Target, a glutaredoxin family protein from an Acidobacteriota bacterium: MVMTITIYSRPGCHLCDEMKAVVTRTLERAGGDVRVEEVDISTDRDLEARYGLEIPVLLVSGRKVAKYRISEQELLRVIDQPQ

Starting nanobody, numbered sequentially along the chain: QVQLVESGGGLVQAGDSLRVSCAGSGFIFEEAILGWFRQAPGKEREFVASIEDEDDINYADSVRGRFTISRDNAESMMYLQMNSLKPEDTAVYYCAALIFRPVGPNRRVYEYYWGQGTQVTVSS

Computed backbone of the complex, before any changes:
């Protein structure tokens, strides 16, 4: 059972860099049942239309769980799964 | 293909030191965040230590001050020096690498890769 975390971001985005750091630190401790996909939306018209005013956007298994910021504690809680 | 191979495990007495090693291949070693995890019988795998670079090293509370993680990027090796070993440290120790892989011009994926583990047994 592999959980996918998706980060929608844009180059030069300070909040995006911060969210990526939070996600990375969480992964370092979580032990590898999680995969992270980072997507640059600046070259995708549909993603820019859907998420461009909300970036960074964090999705877990396709579900939006945060925009702009998330704490490590909140992310660990969202990732917490049986098994 | 990514490979991580642990070595250096064994049977030691409480209070002894032991160094375990991990050799990596099939990826750009210096770009990976590296770590050690361990699993005792009947327990879930738990975090031990991680290293991104010399200024970004993390330890589990249970090993802080006793274990030291390090890496040698030139030799594609990571190490865990374990001092003042306790019976509670008995476990299979796994090398892990968090690796970034571009999967398209605007898309990157990062995920853990694991070694097969090396047994460390600490007798009282």
């Amino acid at each position: 059972m592999v959980m996918t975390i998706t980060i929608y971001s844009r180059p030069g985005c300070h909040l995006c860099d911060e969210m990526k750091a939070v996600v990375t630190r969480t992964l370092e401790r979580a032990g590898g049942d999680v995969r992270v996909e980072e997507v640059d939306i600046s070259t995708d018209r549909d993603l820019e239309a859907r998420y461009g005013l909300e970036i960074p956007v964090l999705l877990v298994s396709g579900r939006k769980v945060a925009k702009y910021r998330i704490s490590e504690q909140e992310l660990l809680r969202v990732i917490d799964q049986p098994q | 293909q990514v490979q991580l191979v642990e070595s250096g495990g064994g049977l030691v007495q409480a209070g002894d030191s032991l160094r375990v090693s991990c050799a990596g291949s099939g990826f750009i070693f210096e770009e990976a965040i590296l770590g050690w995890f361990r699993q005792a019988p009947g327990k879930e795998r738990e975090f031990v230590a991680s290293i991104e670079d010399e200024d970004d090293i993390n330890y589990a509370d249970s090993v802080r001050g006793r274990f030291t993680i390090s890496r040698d990027n030139a030799e594609s090796m990571m190490y865990l020096q374990m001092n003042s070993l306790k019976p509670e440290d008995t476990a299979v120790y796994y090398c892990a690498a968090l690796i970034f892989r571009p999967v398209g011009p605007n898309r990157r994926v990062y995920e853990y890769y694991w070694g097969q583990g090396t047994q460390v047994t600490v007798s009282s």

All structures and binding effects described here are computed predictions, and none has been measured.

## Mutant 1: positions 59 and 112

The nanobody changes from Y to E at position 59 in CDR2 and Y to F at position 112 in CDR3. Y59 only grazes target R29, while Y112 rests against target L27 and G32 and hydrogen-bonds to the backbone of L27 and E28.

The pair is expected to enhance affinity and becomes the best design so far. E59 stays peripheral, and F112 lies against target L27 and G31 without the hydrogen bonds. This surface may prefer a nonpolar ring, though either mutation could be responsible.

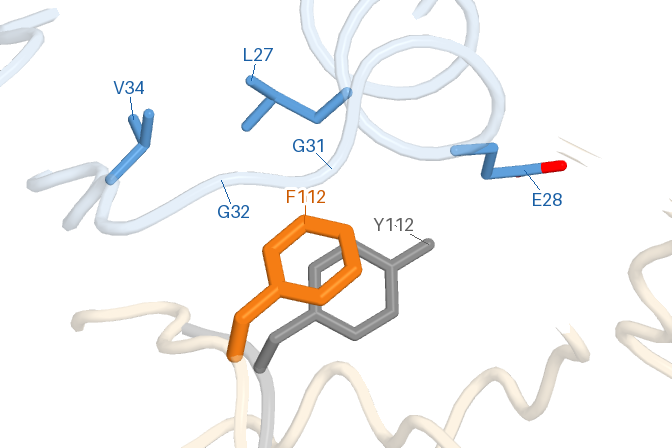
Y112F near target L27, E28 and G31, with the old side chain gray, the new one orange and target residues blue. Only one of the repeated predictions is pictured each time, with dashes for its possible hydrogen bonds; only those that persist from model to model count as bonds in the text.

## Mutant 2: positions 107 and 108

CDR3 changes from R to G at position 107 and R to Y at position 108. R107 forms a salt bridge with target E37 and touches V39; R108 binds target E38 through both backbone and charge.

Affinity is expected to fall sharply, and no reliable complex emerges. Removing both positive charges beside an acidic strand is a plausible cause, as is glycine's flexibility.

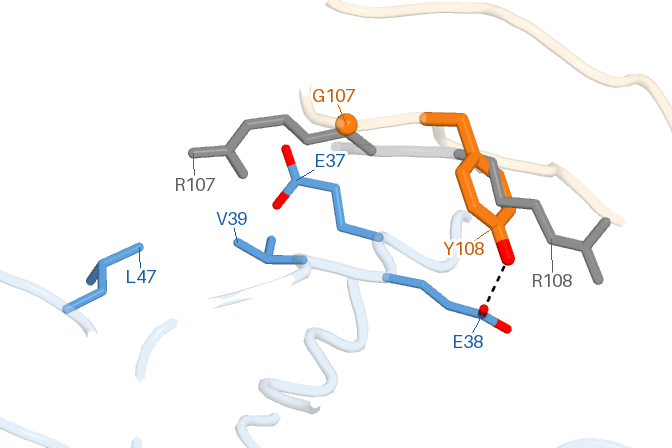
R107G and R108Y beside target E37, E38 and V39.

## Mutant 3: positions 108, 110 and 111

The mutations are R to V at position 108, Y to E at 110 and E to N at 111. R108 and E111 form salt bridges with target E38 and R35, respectively. Y110 pairs with the backbone of target V36 and hydrogen-bonds to E38.

Together they are expected to reduce affinity greatly, and the binding mode is uncertain. Neither salt bridge can persist, and E110 may be repelled by target E38.

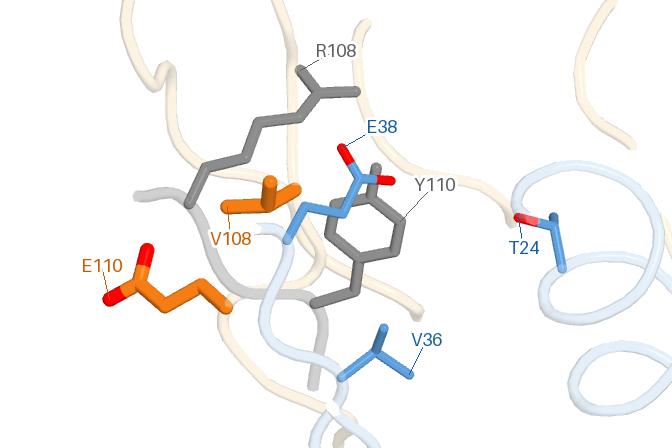
R108V and Y110E, overlaid on the earlier design's pose, near target T24, V36 and E38.

## Mutant 4: positions 107 and 110

Here the changes are R to H at position 107 and Y to N at 110. R107 pairs with target E37, and the Y110 ring lies over target V36 and E38.

Expected affinity is essentially unchanged, so neither is kept. The nanobody settles differently, with H107 hydrogen-bonding to target E37 and N110 retaining the bonds to V36 and E38. These polar substitutes seem adequate in combination.

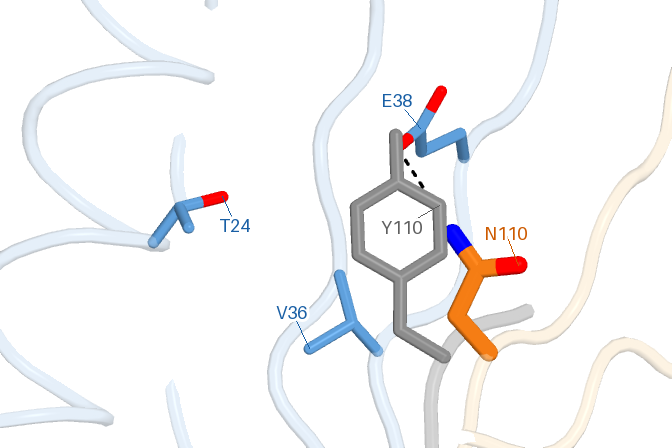
Y110N near target T24, V36 and E38.

## Mutant 5: positions 108 and 112

This mutant takes R to K at position 108, which pairs with target E38, and F to V at 112, which contacts target L27 and G31.

The combination is expected to reduce affinity and yields no dependable arrangement. Lysine conserves the charge, making the lost ring a suspect, but the effects cannot be separated.

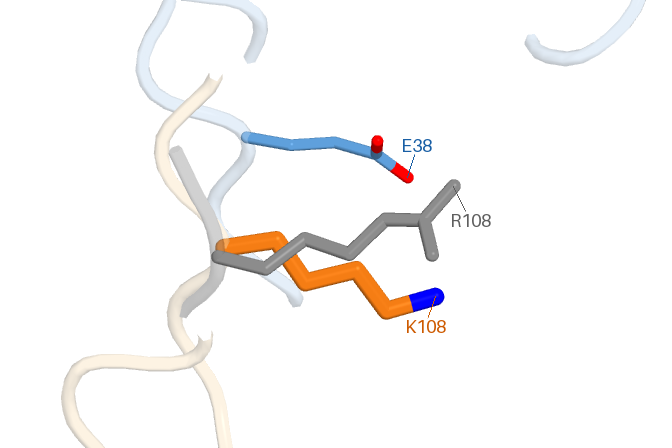
R108K beside target E38.

## Mutant 6: position 110

A change from Y to F at position 110 removes the hydroxyl from a side chain that hydrogen-bonds to target E38.

Little effect on affinity is expected, and tyrosine stays. F110 keeps the backbone pairing with target V36 and touches L27 and V36. The bond to E38 appears dispensable, or is offset by nonpolar contact.

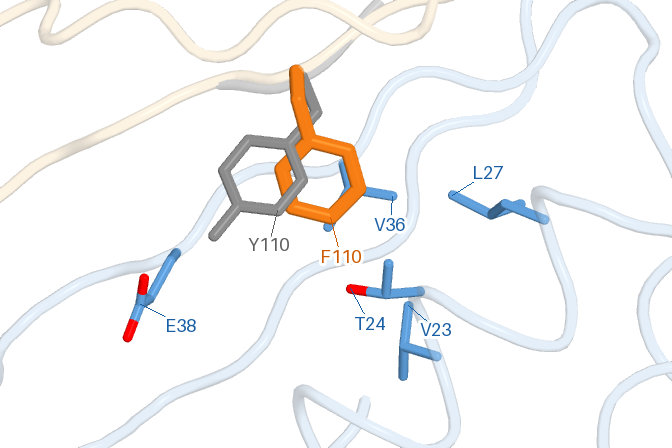
Y110F among target T24, L27, V36 and E38.

## Mutant 7: position 110

The next mutation is Y to T at position 110, replacing the ring that covers target V36 and E38.

It is expected to enhance affinity greatly, giving a new best design so far. T110 retains both backbone pairing and contact with target V36, while nanobody L98 gains contact with target T24 and nanobody R108 with target E38. Small, β-branched threonine favors an extended backbone, which probably suits pairing with the target strand and leaves its neighbors room.

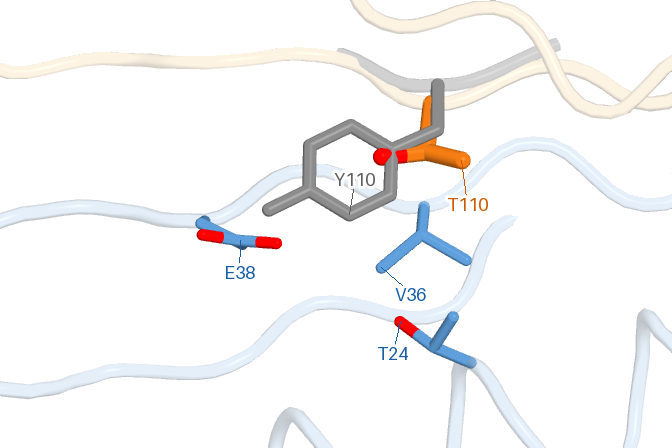
Y110T near target T24, V36 and E38.

## Mutant 8: position 107

With R to F at position 107, an aromatic ring replaces the arginine that pairs with target E37 and touches V39.

This is expected to reduce affinity. F107 lies against both target residues but offers the E37 carboxylate no polar partner, which likely explains the loss.

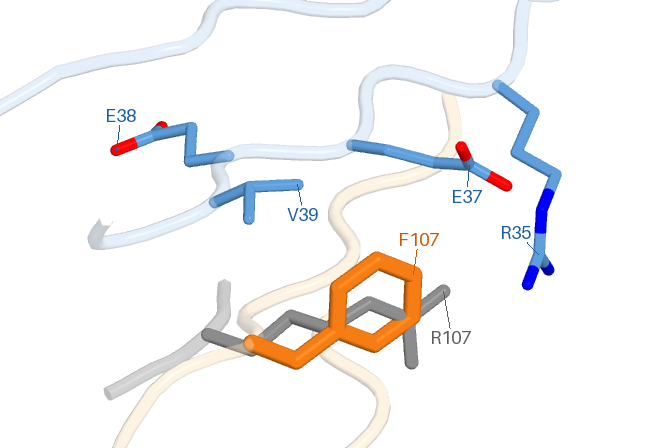
R107F beside target E37 and V39.

## Mutant 9: position 112

A change from F to Y at position 112 restores the hydroxyl to the ring resting on target G31.

Affinity is expected to drop. Y112 hydrogen-bonds to the backbone of target E28, but nanobody L98 loses target T24 and nanobody E111 loses its salt bridge to target R35. Accommodating the hydroxyl may cost more than its bond returns.

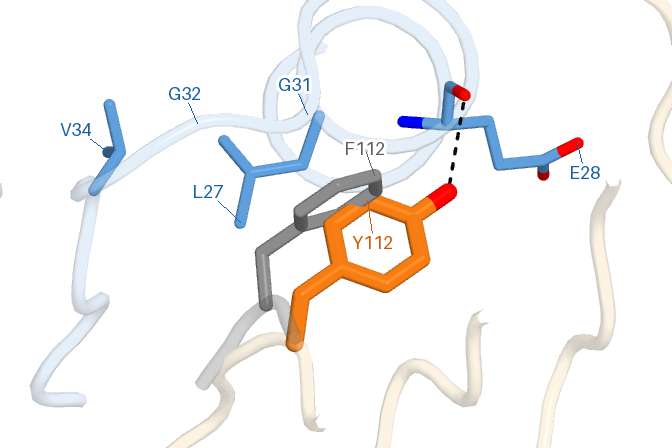
F112Y near target L27, E28 and G31.

## Mutant 10: positions 50, 107 and 108

The mutations are S to E at position 50 in CDR2, R to Y at 107 and R to L at 108. S50 hydrogen-bonds to target E28, and the arginines pair with target E37 and E38.

A large reduction in affinity is expected. E50 makes no lasting contact, Y107 hydrogen-bonds to target E37, and L108 keeps the backbone pairing with E38. Losing both salt bridges while adding an acid near target E28 probably worsens the charge match.

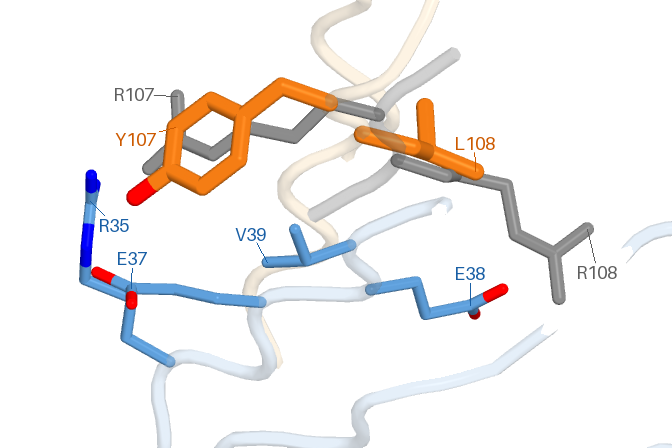
R107Y and R108L along target E37, E38 and V39.

## Mutant 11: positions 33, 109 and 112

This mutant combines I to M at position 33 in CDR1, V to S at 109 and F to S at 112. The old side chains touch target E28, R35 and G31, respectively.

The set is expected to reduce affinity. The nanobody repositions: M33 disengages, S109 merely brushes the target strand, and S112 forms a backbone bond with target V34. Lost nonpolar contact is a likely cause, though no single mutation can be blamed.

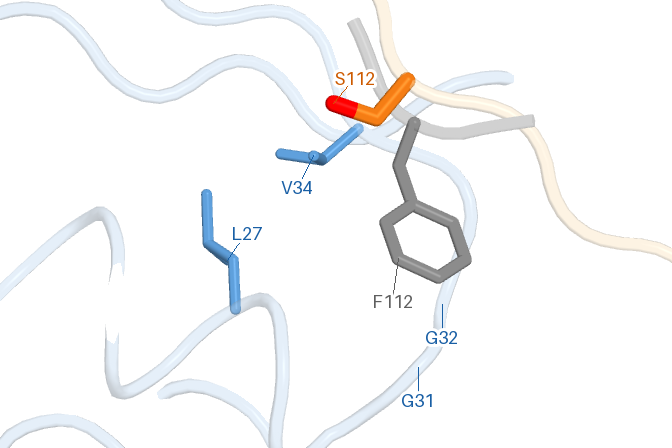
F112S near target L27, G31 and V34.

## Mutant 12: position 98

The change is L to P at position 98, where the CDR3 leucine meets T24 and L27 on the target helix.

Proline is expected to reduce affinity severely, and no trustworthy complex is obtained. It lacks leucine's reach and backbone NH, so it may both remove helix contacts and distort the base of the loop.

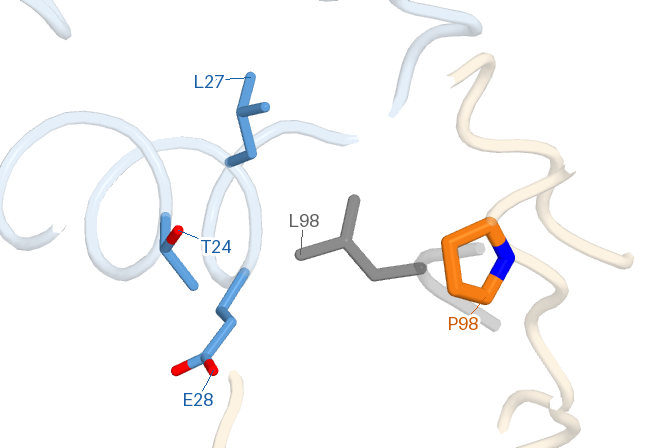
L98P facing target T24, L27 and E28.

## Mutant 13: positions 52, 108 and 111

The mutations are E to T at position 52, R to V at 108 and E to D at 111. E52 has no persistent partner, while R108 and E111 form salt bridges with target E38 and R35.

Affinity is expected to stay about level, and the set is not retained. T52 skims target E28, V108 keeps the backbone bond to E38, and D111 still pairs with R35. In this setting, position 108 apparently needs no charge.

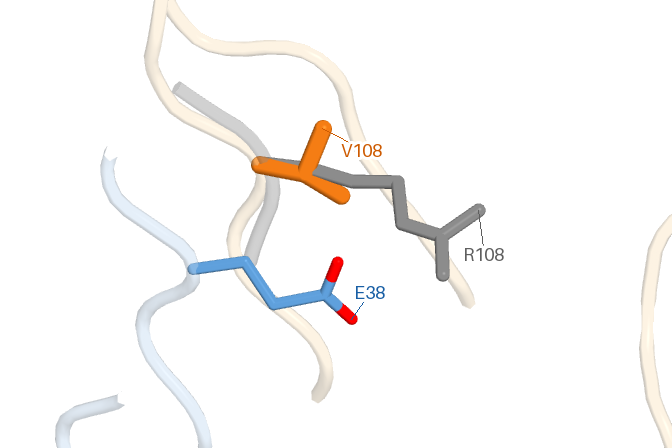
R108V beside target E38.

## Mutant 14: positions 100, 108 and 111

Here F to R at position 100 joins R to V at 108 and E to D at 111. F100 only grazes target T24; the other residues pair with target E38 and R35.

The combination is expected to enhance affinity and becomes the best design so far. R100 takes over the salt bridge to target E38, V108 keeps the backbone pairing, and D111 binds target R35. Comparison with mutant 13 points to R100, although it is not tested alone. The gain may come from supplying the charge from elsewhere while a β-branched residue occupies the paired strand.

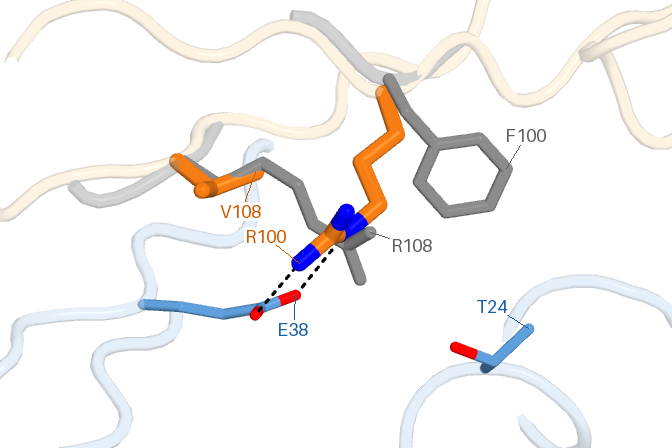
F100R and R108V near target T24 and E38.

## Mutant 15: positions 30, 99 and 102

The changes are E to S at position 30, I to T at 99 and P to R at 102. None of the old residues consistently touches the target.

No appreciable change in affinity is expected, and none is adopted. The replacements also stay clear of the target, which probably explains the indifference.

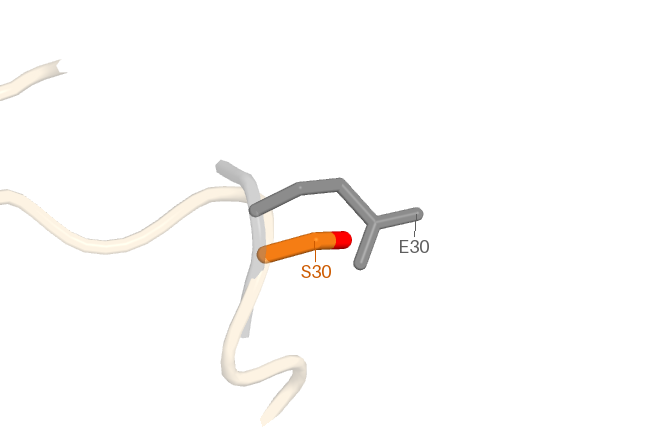
E30S, with no target residue close enough to draw.

## Mutant 16: positions 110 and 111

This mutant restores starting residues, T to Y at position 110 and D to E at 111. T110 pairs with the backbone of target V36, and D111 with the charge of target R35.

The reversal is expected to reduce affinity greatly. Y110 regains its hydrogen bond to target E38, but E111 touches R35 without a salt bridge, and nanobody F37 loses target R29 and A30. Mutant 7 suggests that the bulky ring carries much of the cost.

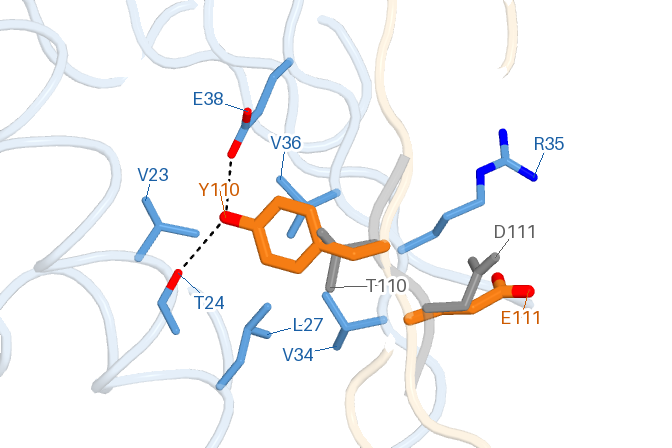
T110Y and D111E along target R35, V36 and E38.

## Mutant 17: positions 107, 110 and 111

The mutations are R to K at position 107, T to A at 110 and D to S at 111. The old residues engage target E37, V36 and R35, respectively.

Lower affinity is expected. K107 keeps its salt bridge and A110 its backbone bond, but S111 only brushes target V34 and R35. The missing charge pair and alanine's weaker strand preference may both contribute.

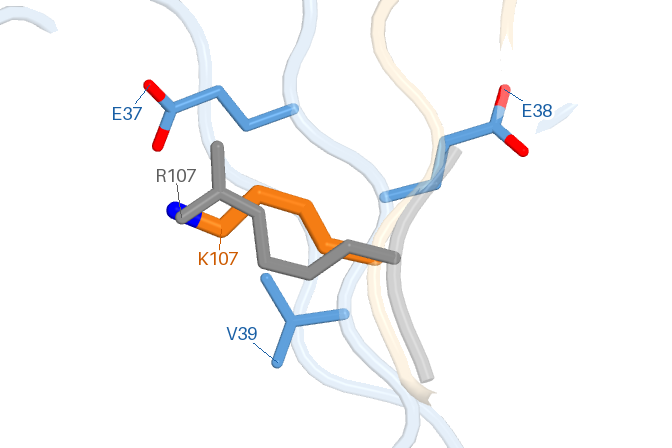
R107K beside target E37 and V39.

## Mutant 18: positions 30 and 99

E to S at position 30 and I to T at 99, both without stable target partners, now appear without the change at 102.

They are expected to leave affinity much as it is and are not kept. Neither new side chain engages the target, consistent with mutant 15.

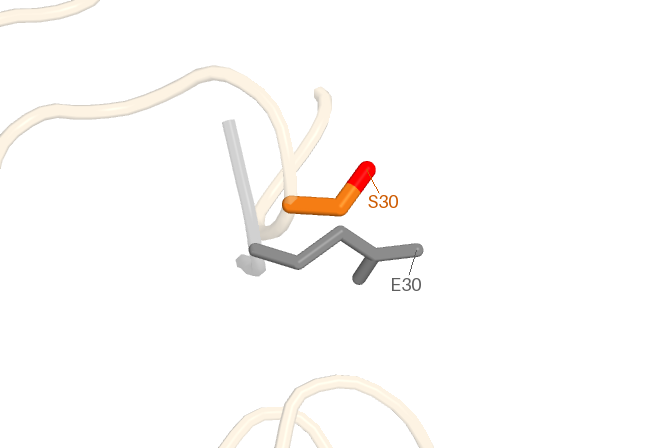
E30S, with no target residue within drawing range.

## Mutant 19: positions 52 and 99

E to T at position 52 accompanies I to T at 99. E52 sits near the like charge of target E28, while I99 has no regular contact.

Expected affinity hardly moves, so the pair is set aside. T52 lightly touches target E28, and T99 remains uninvolved. Removing the apparent repulsion brings no clear benefit, which the contacts do not explain.

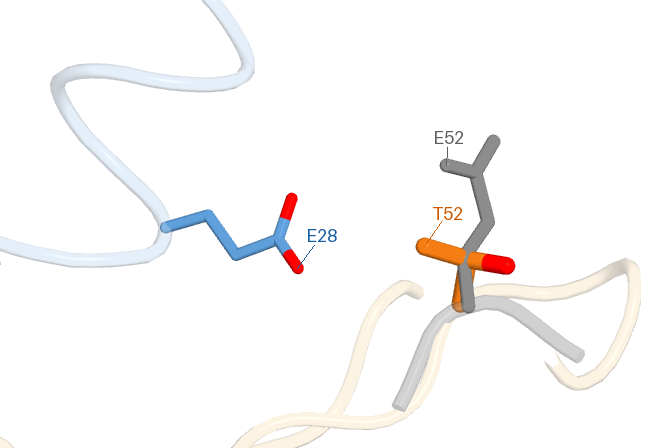
E52T beside target E28.

## What the target favors

The best design overall is mutant 14, carrying Y59E, F100R, R108V, Y110T, E111D and Y112F. It is expected to bind much more strongly than the starting nanobody, and its interface is modelled with confidence.

Final sequence: QVQLVESGGGLVQAGDSLRVSCAGSGFIFEEAILGWFRQAPGKEREFVASIEDEDDINEADSVRGRFTISRDNAESMMYLQMNSLKPEDTAVYYCAALIRRPVGPNRVVTDFYWGQGTQVTVSS

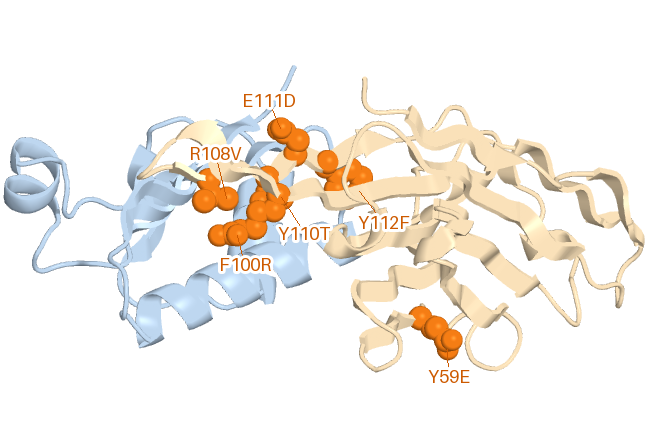
The final complex, with the target pale blue, the nanobody pale orange and side chains that differ from the start as orange spheres.

The predictions favor a CDR3 that runs along the target strand, with nanobody positions 106, 108 and 110 making backbone bonds to target D40, E38 and V36. Threonine at 110 gives the clearest gain, and valine fits at 108. Side chains should complement the strand's charges: arginine at 107 for target E37, arginine at 100 for E38, and an acid at 111 for R35.

Against the target helix and the turn after it, the predictions favor leucine at 98 and phenylalanine at 112. Nanobody I33, F37, F47 and W114 also cover this surface, and S50 hydrogen-bonds to target E28.

They disfavor proline at 98, an aromatic ring at 110, tyrosine at 112 and phenylalanine at 107, as well as combinations that strip away the partners of the strand's charges. The substitutions tried at 30, 52, 99 and 102 offer no evident benefit.